Target, a bacterial transcriptional regulator (the sequence may be one domain of it): MNKLNIGIASYEEMKQWTLDVAAGRIKPDPSGPKLWFTSLKAAANLFTEENRQLLKVIAEQHPQSIAELEKLTHRKASNLSRTLKKLEQYGLVRLVEAEEGRTRGKRPVRPELLVDSVNVSLSLL

Starting binder, an 85-residue minibinder: MIINLPREGIEVEVEGDILRVYYEDNEREYDSKSSATFIALINGKEKEISDVPFELKGEKWLLIAVFQKDEDGEPFQTRYYFKKN

Computed backbone of the complex, before any changes:
């Protein structure tokens, strides 16, 4: 059972934090948010009702391929691939290549949910 | 030491005094080349690294953050903290 902590900061705040860490002016908190978006809207767009339902299907139905996920969600494969890539980039999902049926070129992948909850931290000051 | 797990074929390893960052070769149809900029500190000097794979080796090194854009061009940052002590 894993939680993902998400932070919100402007791009300039992200740059300044990075420079401050590099200079030794601040020490990063290992328990702090690891994934950062530039706005609360950007973070919220990740968790639309459609995407939450997709994650729920992955967690409950354990699809073994994108083709199976297409059948379970009634979404086009191209739409699923784009969404899953975003979810993978953010660390919510990993895409696992099947060892069975190993062939040249295309290999089936199955999505695997990496977290079961998300915390969003917004600093007002 | 905290690592956000690599995404889009980026993995990290620590071996002794070397931190290695890899681009995992992946032939999956939906995969595309990831655009990432890593910010590291090597022996007191800041370095931006856009080529993968790479190694951080030195008396003191620190991997700080990765700036990326998602499939829709939305900028985001993943934070690391790997420090050689």
């Amino acid at each position: 059972m894993n939680k993902l902590n998400i932070g919100i900061a402007s791009y300039e705040e992200m740059k300044q934090w990075t420079l401050d860490v590099a200079a030794g002016r601040i020490k990063p908190d290992p328990s702090g948010p690891k994934l950062w978006f530039t706005s609360l809207k950007a973070a919220a767009n990740l968790f639309t009702e459609e995407n939450r339902q997709l994650l729920k299907v992955i967690a409950e139905q354990h699809p073994q391929s994108i083709a199976e996920l297409e059948k379970l969600t009634h979404r086009k494969a191209s739409n699923l691939s784009r969404t899953l890539k975003k979810l993978e980039q953010y660390g919510l999902v990993r895409l696992v290549e099947a060892e069975e049926g190993r062939t040249r070129g295309k290999r089936p992948v199955r999505p695997e949910l990496l977290v079961d909850s998300v915390n969003v931290s917004l600093s007002l000051l | 030491m905290i690592i956000n797990l690599p995404r889009e074929g980026i993995e990290v390893e620590v071996e002794g005094d070397i931190l290695r960052v890899y681009y995992e070769d992946n032939e999956r149809e939906y995969d595309s080349k990831s655009s990432a900029t890593f910010i590291a500190l090597i022996n007191g000097k800041e370095k931006e690294i856009s080529d993968v794979p790479f190694e951080l080796k030195g008396e003191k090194w620190l991997l700080i953050a990765v700036f990326q854009k998602d499939e829709d061009g939305e900028p985001f940052q993943t934070r690391y903290y790997f420090k050689k002590n």

The starting design lies against the target mainly through its last two strands and the loop between them. On strand 8, binder Gln77 and Arg79 pair backbone to backbone with target Trp36 and Lys34, while Phe76 rests on Leu35, Gln89 and Tyr90. Arg79 also covers Trp17 and Trp36, and Tyr81 sits on Pro28. Around the loop, Asp70, Glu71 and Asp72 face a basic stretch of target helix: Arg82, Lys85 and Lys86. On strand 7, Phe67 meets Tyr11 and Met14.

No one has measured binding here; the structures and the effects described are all computed by a structure prediction model. Each trial mutates the template, meaning the best design so far.

## Trial 1: Glu8, Asp72, Phe76 and Tyr81

Could Glu8Ser/Asp72Phe/Phe76Met/Tyr81His cost the binder some of its grip on the target?

Prediction: Yes, the grip loosens, and by a large margin. The template stays as it was. In the template, Asp72 forms salt bridges with target Arg82 and Lys86, Phe76 covers Leu35, Gln89 and Tyr90, and Tyr81 sits on Pro28; Glu8 has no steady contact. The model can't settle on a pose for the variant, so there are no new contacts to compare. One likely contributor is charge, since Phe72 can't form the salt bridges of Asp72, but the four mutations can't be separated.

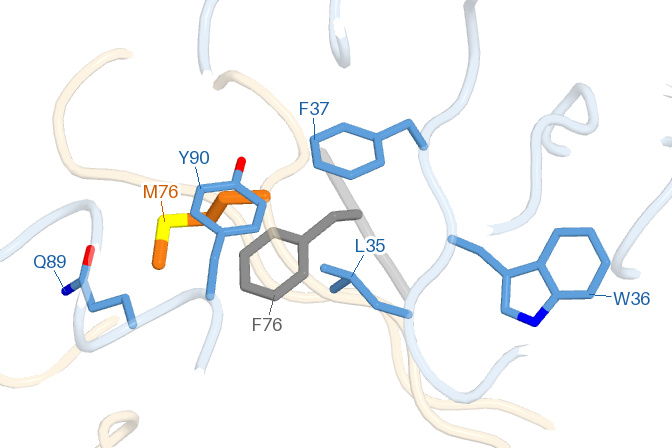
Close-up of Phe76Met, with the old side chain gray, the new one orange, and target residues Leu35, Trp36, Phe37, Gln89 and Tyr90 blue. Dashes in these pictures mark polar contacts in a single prediction; the discussion ignores those that don't recur across predictions.

## Trial 2: Ile2, Tyr30, Phe67 and Arg79

Kindly let me know what you would expect Ile2Phe/Tyr30Phe/Phe67His/Arg79Gln to do to the strength of binding, if anything.

Prediction: Probably weaken it, severely. The template is unchanged. Ile2 and Tyr30 have no steady target contact. Phe67 packs against Tyr11 and Met14, and Arg79 lies over Trp17 and Trp36 while its backbone pairs with Lys34. The variant has no reliable modelled pose. Glutamine is shorter than arginine and uncharged, so it probably covers the two tryptophans less well, though Phe67His could matter just as much.

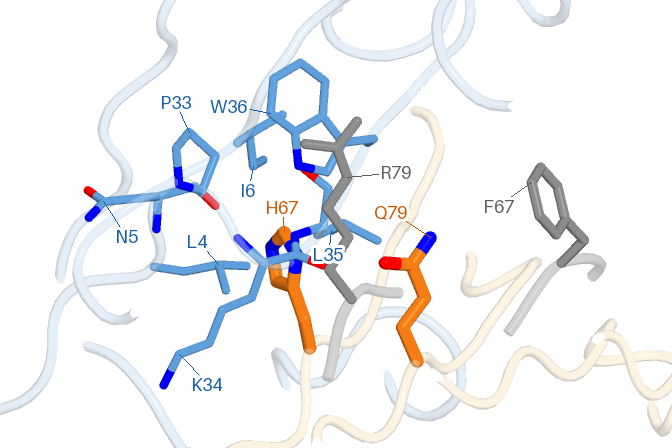
Close-up of Phe67His and Arg79Gln, the variant laid onto the earlier design's pose, with target residues including Pro33, Lys34, Leu35 and Trp36.

## Trial 3: Asn4, Leu62, Ile64 and Tyr81

Categorise Asn4Met/Leu62Ile/Ile64Val/Tyr81Arg: affinity-enhancing, affinity-reducing, or affinity-neutral.

Prediction: Affinity-reducing, with a large effect, so the template carries on. Only Tyr81 touches the target, resting on Pro28 from strand 8. Asn4, Leu62 and Ile64 have no steady contact with it. Arg81 would swap an aromatic ring for a charged chain beside a proline, which is a plausible loss. Still, the model finds no dependable pose, and the other three mutations might disturb the binder itself.

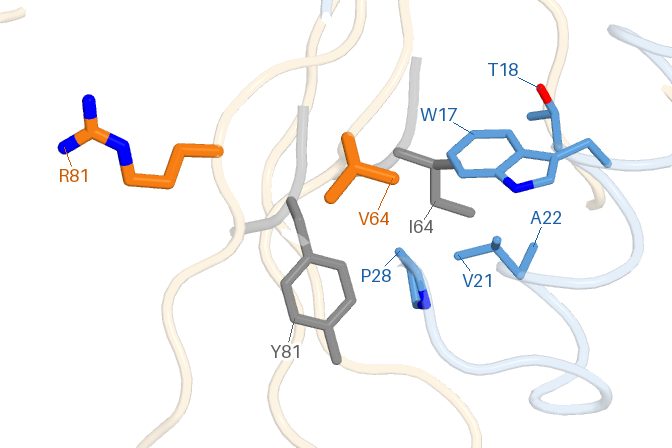
Close-up of Ile64Val and Tyr81Arg, with target residues Trp17, Thr18, Val21, Ala22 and Pro28.

## Trial 4: Glu27, Leu62, Ala65 and Arg79

Is the Glu27Pro/Leu62Arg/Ala65Val/Arg79Asp variant predicted to strengthen or weaken binding to the target?

Prediction: Predicted to weaken it, by a lot. The template holds. Ala65, on strand 7, only grazes target Trp17 and Thr18, while Glu27 and Leu62 make no steady contact. Arg79 is the substantial contact here, covering Trp17 and Trp36. Asp79 is shorter and reverses the charge next to target Lys34, so it probably can't replace that cover. With no trustworthy pose and four mutations together, the share owed to each is unknown.

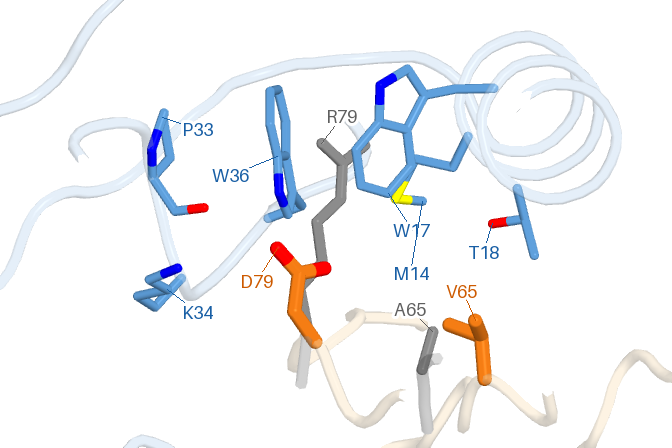
Close-up of Arg79Asp and Ala65Val, with target residues Met14, Trp17, Thr18, Pro33, Lys34 and Trp36.

## Trial 5: Glu8

Hypothetically, would Glu8Lys make this binder worse at binding the target or better?

Prediction: Neither better nor worse. The template keeps Glu8. This loop residue has no steady contact with the target, and neither does Lys8. Even a full reversal of charge seems to matter little where no target residue is close, although the modelled pose does differ, and the contacts don't explain why.

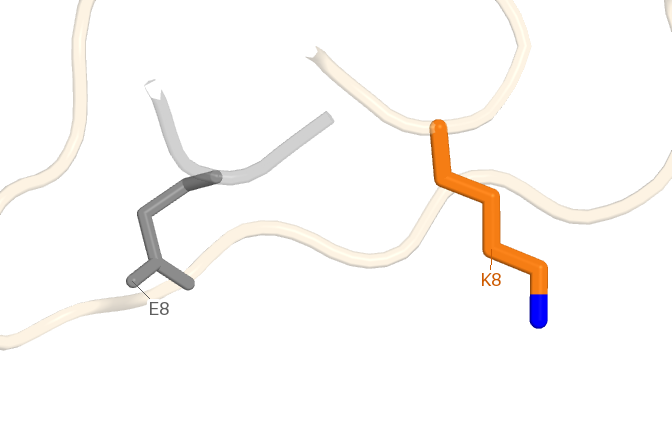
Close-up of Glu8Lys, the old binder laid onto the new pose, with no target residue close enough to be drawn.

## Trial 6: Phe76

Is Phe76Gly a neutral change as far as binding goes?

Prediction: No, it's detrimental, and strongly so. The template keeps Phe76. From the middle of strand 8, this ring packs against target Leu35, Gln89 and Tyr90. Glycine has no side chain to fill that space, and the model no longer finds a convincing pose. Because this is a single mutation, the predicted loss belongs to position 76. The likely reason is the missing nonpolar bulk.

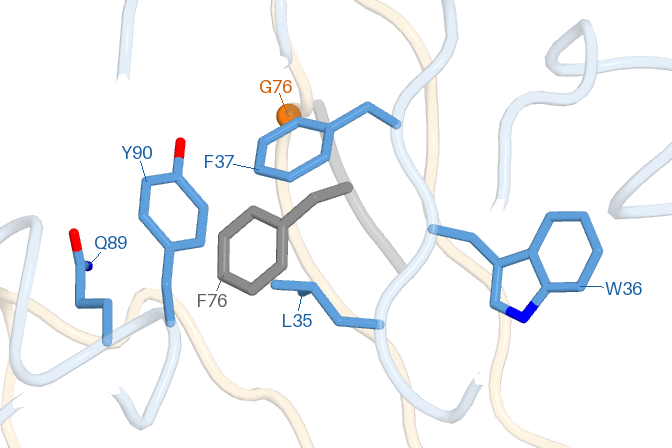
Close-up of Phe76Gly, the variant laid onto the earlier design's pose, with target residues Leu35, Trp36, Phe37, Gln89 and Tyr90.

## Trial 7: Ala65

Could Ala65Pro cost the binder some of its grip on the target?

Prediction: No, the grip tightens. Pro65 is carried forward in the new template. Ala65 only grazed Trp17 and Thr18; Pro65 rests firmly on Thr18. The pose also shifts, and binder Val52, on strand 6, now packs against target Val21. Proline's larger nonpolar surface may help, but the shift makes it hard to say how much of the predicted gain is local.

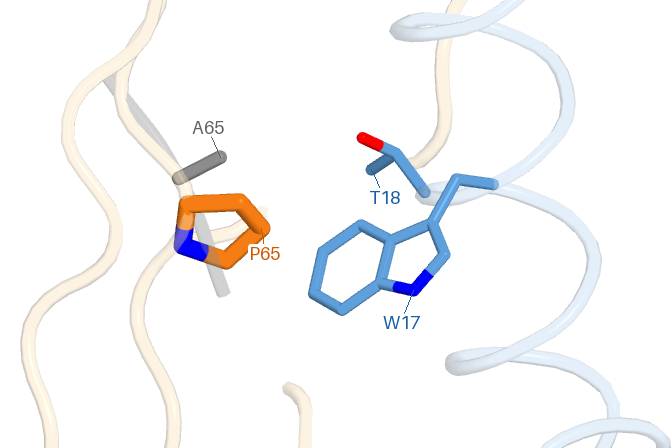
Close-up of Ala65Pro, with target residues Trp17 and Thr18.

## Trial 8: Val52, Asp70, Pro75 and Arg79

Kindly let me know what you would expect Val52Leu/Asp70Gln/Pro75Ser/Arg79Phe to do to the strength of binding, if anything.

Prediction: Probably weaken it, by a wide margin. The template with Pro65 stands. There, Val52 packs on Val21, Pro75 on Thr38, and Arg79 on Trp17 and Trp36. Asp70 has a salt bridge with Lys86 and a hydrogen bond to Tyr90. Uncharged Gln70 can't keep the salt bridge, which may contribute. The model gives no usable pose, so the blame can't be divided among the four.

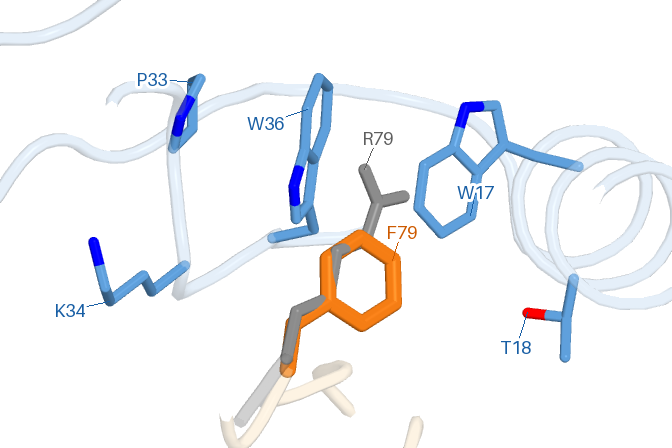
Close-up of Arg79Phe, with target residues Trp17, Thr18, Pro33, Lys34 and Trp36.

## Trial 9: Asp70

Categorise Asp70Leu: affinity-enhancing, affinity-reducing, or affinity-neutral.

Prediction: Affinity-reducing, and heavily. The template keeps Asp70. Near the end of strand 7, Asp70 pairs with the positive charge of target Lys86 and hydrogen-bonds to Tyr90. Leucine is close in size but nonpolar, so it can do neither. The model loses its confident placement of the binder, and with only one mutation, the predicted damage traces to this position.

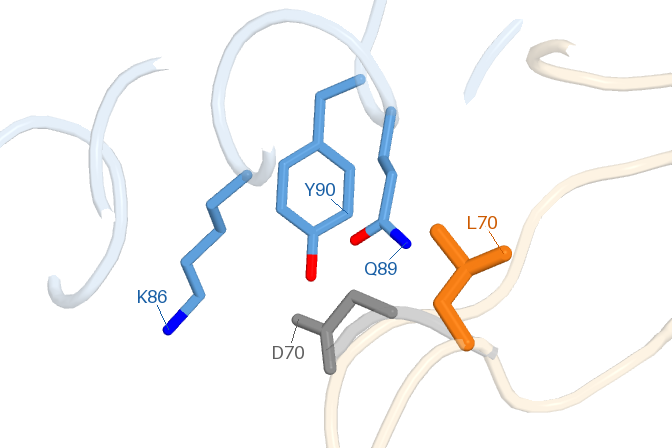
Close-up of Asp70Leu, with target residues Lys86, Gln89 and Tyr90.

## Trial 10: Phe76

Is the Phe76Trp variant predicted to strengthen or weaken binding to the target?

Prediction: Predicted to weaken it, by a large amount. Phe76 stays in the template, where it packs on Leu35 and Tyr90. Tryptophan is also aromatic and nonpolar, so those properties alone don't satisfy the site. It is bulkier, and probably too big for the space, though without a reliable pose that can't be checked.

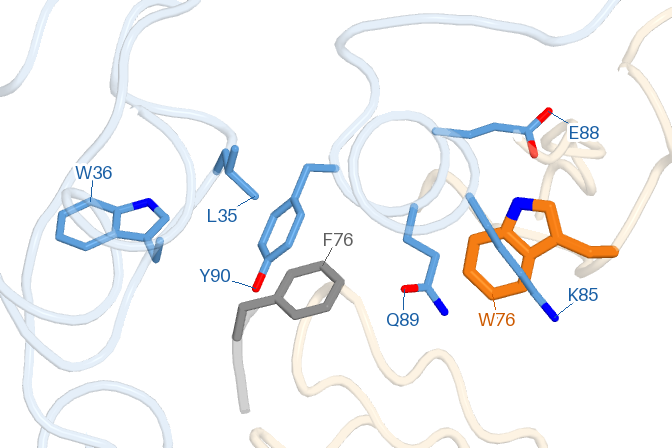
Close-up of Phe76Trp, the variant laid onto the earlier design's pose, with target residues including Leu35, Trp36, Gln89 and Tyr90.

## Trial 11: Tyr30, Phe54, Pro75 and Lys84

Hypothetically, would Tyr30Phe/Phe54Tyr/Pro75Tyr/Lys84Leu make this binder worse at binding the target or better?

Prediction: Better, by a large margin. All four mutations join Pro65 in the new template. On strand 6, Phe54 packed on Pro28 and Pro30. Tyr54 packs on Val21, Lys27 and Pro28, and its side chain hydrogen-bonds to the backbone of Pro28. That added polar contact is a plausible source of the gain. However, Tyr75 only brushes Thr38, and positions 30 and 84 don't touch the target before or after.

Elsewhere, binder Glu48 gains a hydrogen bond to Tyr11, and Arg7 reaches Gln89 and Gly91. Pro65 loses its contact with Thr18, as do Leu56 with Pro30 and Leu63 with Pro28. The predicted improvement belongs to the group, not to any one member.

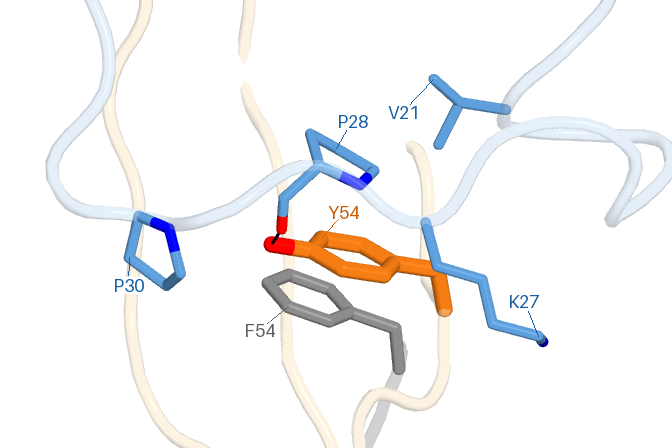
Close-up of Phe54Tyr, with target residues Val21, Lys27, Pro28 and Pro30.

## Trial 12: Glu48, Tyr54, Phe67 and Asp70

Is Glu48Val/Tyr54Val/Phe67Met/Asp70Tyr a neutral change as far as binding goes?

Prediction: No, it's detrimental, plainly though not drastically. The template stays. Val48 loses the hydrogen bond to Tyr11. Val54 still packs on Pro28 but gives up Val21, Lys27 and the hydrogen bond. Met67 keeps both Tyr11 and Met14. Tyr70 packs on Ala42 and Tyr90 but loses the salt bridge with Lys86. Leu56 and Leu63 pick up proline contacts, which don't make up the difference. Lost polar and charged contacts probably explain the drop, but no single mutation can be singled out.

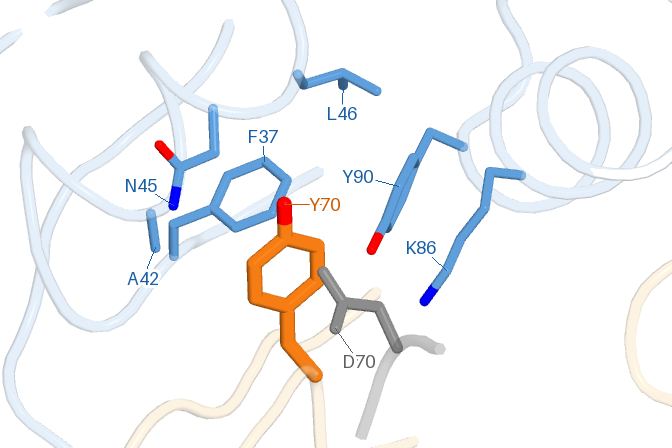
Close-up of Asp70Tyr, the old binder laid onto the new pose, with target residues including Ala42, Lys86 and Tyr90.

## Trial 13: Phe30, Tyr54, Glu55 and Glu59

Could Phe30Tyr/Tyr54Lys/Glu55Arg/Glu59Val cost the binder some of its grip on the target?

Prediction: Yes, the grip loosens, and greatly. None of the four is kept. Tyr54 loses every contact on becoming lysine, and residue 55 loses the hydrogen bond its backbone made to Lys27. Positions 30 and 59 touch nothing in either design. Two new positive charges near target Lys27 may be unfavorable. Val52 also leaves Val21 and Glu48 loses Tyr11, while Arg7 gains contacts with Glu88 that don't compensate.

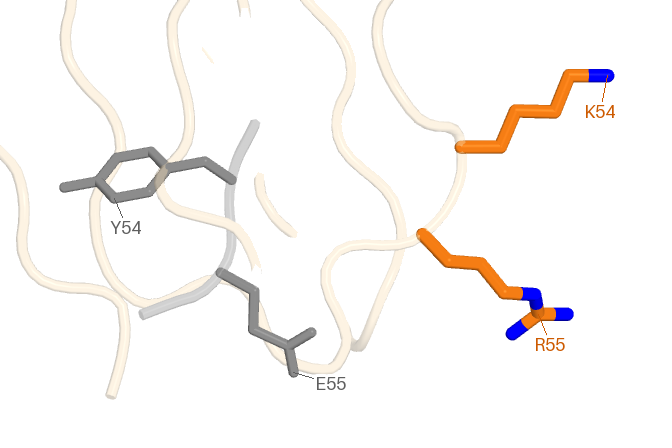
Close-up of Tyr54Lys and Glu55Arg, the old binder laid onto the new pose, with no target residue close enough to be drawn.

## Trial 14: Phe67

Kindly let me know what you would expect Phe67Arg to do to the strength of binding, if anything.

Prediction: Probably nothing. The template keeps Phe67. Arg67 still packs on Tyr11 and Met14, and it adds hydrogen bonds to Tyr11, one of them to its backbone. Against that, Glu48 loses its hydrogen bond to Tyr11 and Leu56 its contact with Lys27. The gains and losses may roughly cancel. Arginine is long enough to cover the same two residues without an aromatic ring.

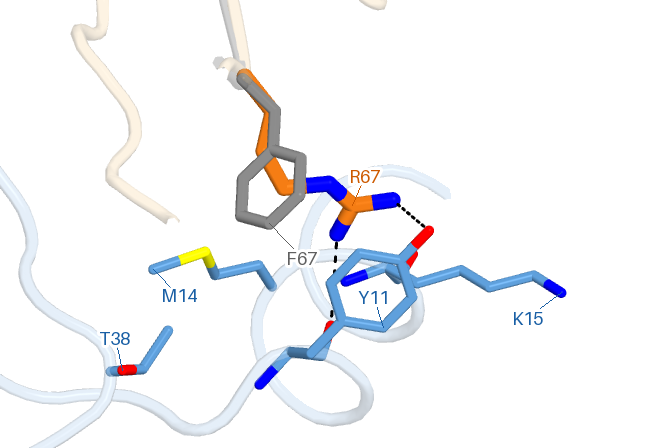
Close-up of Phe67Arg, with target residues Tyr11, Met14, Lys15 and Thr38.

## Trial 15: Arg7, Ser35, Glu55 and Phe76

Categorise Arg7His/Ser35Asn/Glu55Leu/Phe76Gln: affinity-enhancing, affinity-reducing, or affinity-neutral.

Prediction: Affinity-reducing, with a large drop. The template is untouched. Gln76 hydrogen-bonds to Tyr90 and packs on Phe37 and Tyr90, but leaves Leu35 and Gln89. His7 loses Gln89 and Gly91, and residue 55 again loses its backbone hydrogen bond to Lys27. Asn35 gains a hydrogen bond to the backbone of Ala22, which isn't enough. A polar side chain in place of Phe76 probably suits Leu35 poorly, but the other mutations cloud the picture.

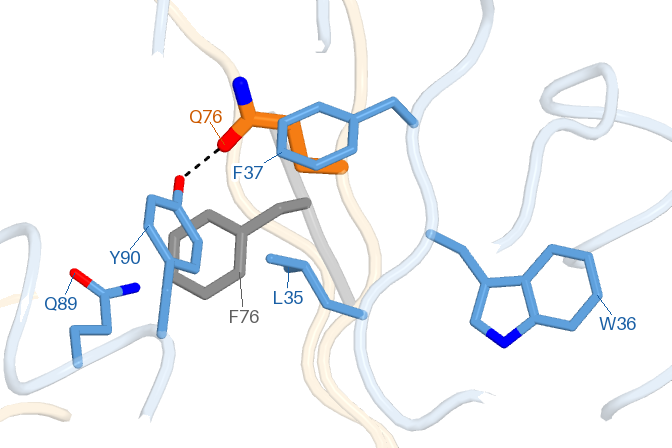
Close-up of Phe76Gln, with target residues Leu35, Trp36, Phe37, Gln89 and Tyr90.

## Trial 16: Val52, Lys69, Glu74 and Tyr81

Is the Val52Gly/Lys69Gln/Glu74Leu/Tyr81Lys variant predicted to strengthen or weaken binding to the target?

Prediction: Predicted to weaken it, by a great deal. The template remains the best design. In it, Val52 packs on Val21 and Ala22, Glu74 on Ala42, and Tyr81 on Pro28 and Pro30, while the backbone of Lys69 hydrogen-bonds to Gln89. The variant has no pose the model trusts. Losing nonpolar surface at 52 and the aromatic ring at 81 likely hurts, but the trial can't divide the loss.

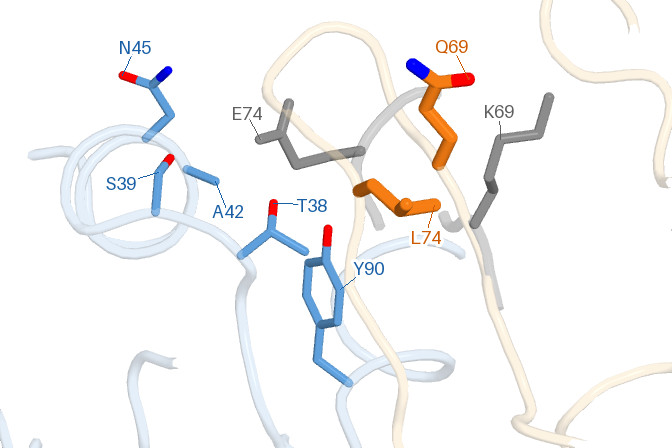
Close-up of Glu74Leu and Lys69Gln, with target residues Thr38, Ser39, Ala42, Asn45 and Tyr90.

## The final design

The best design is the one from trial 11, predicted to bind far better than the start. It carries Tyr30Phe, Phe54Tyr, Ala65Pro, Pro75Tyr and Lys84Leu.

Final binder: MIINLPREGIEVEVEGDILRVYYEDNEREFDSKSSATFIALINGKEKEISDVPYELKGEKWLLIPVFQKDEDGEYFQTRYYFKLN

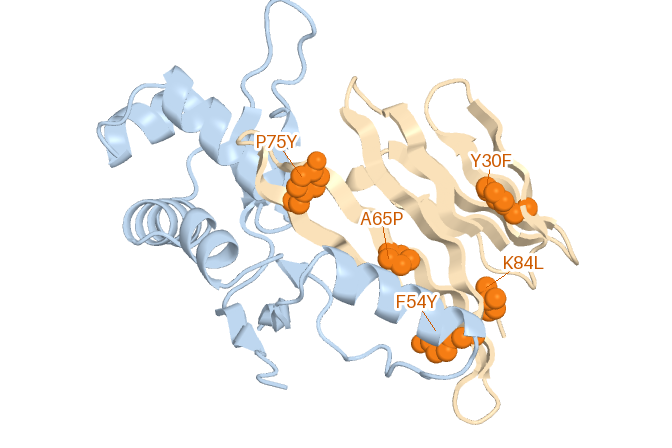
The whole final complex, with the target pale blue, the binder pale orange, and the side chains that differ from the start shown as orange spheres.

## What this target wants from a binder

The predictions favor a phenylalanine at position 76, against target Leu35, Gln89 and Tyr90. Glycine and tryptophan each fail there alone, and methionine and glutamine fail in groups, so avoid changing its size or making it polar.

They also favor acid facing the basic helix. Asp70 meets Lys86 and Tyr90, and leucine alone is enough to ruin the prediction. Glutamine and tyrosine at 70 also appear only in losing groups. Asp72, with salt bridges to Arg82 and Lys86, looks worth keeping, on the weaker evidence of one grouped trial.

Near Pro28, aromatic side chains look best: tyrosine at 54, which adds a hydrogen bond, and tyrosine at 81. Valine or lysine at 54, and histidine, arginine or lysine at 81, all come with losses, though always alongside other mutations. The same caution applies to Arg79 over Trp17 and Trp36, where glutamine, aspartate and phenylalanine all sit in failed groups.

Other positions give more room. Position 67 needs reach over Tyr11 and Met14 more than a particular chemistry, since arginine does about as well as phenylalanine. Proline at 65 is favored over alanine. Position 8, away from the target, accepts a reversed charge with little predicted effect.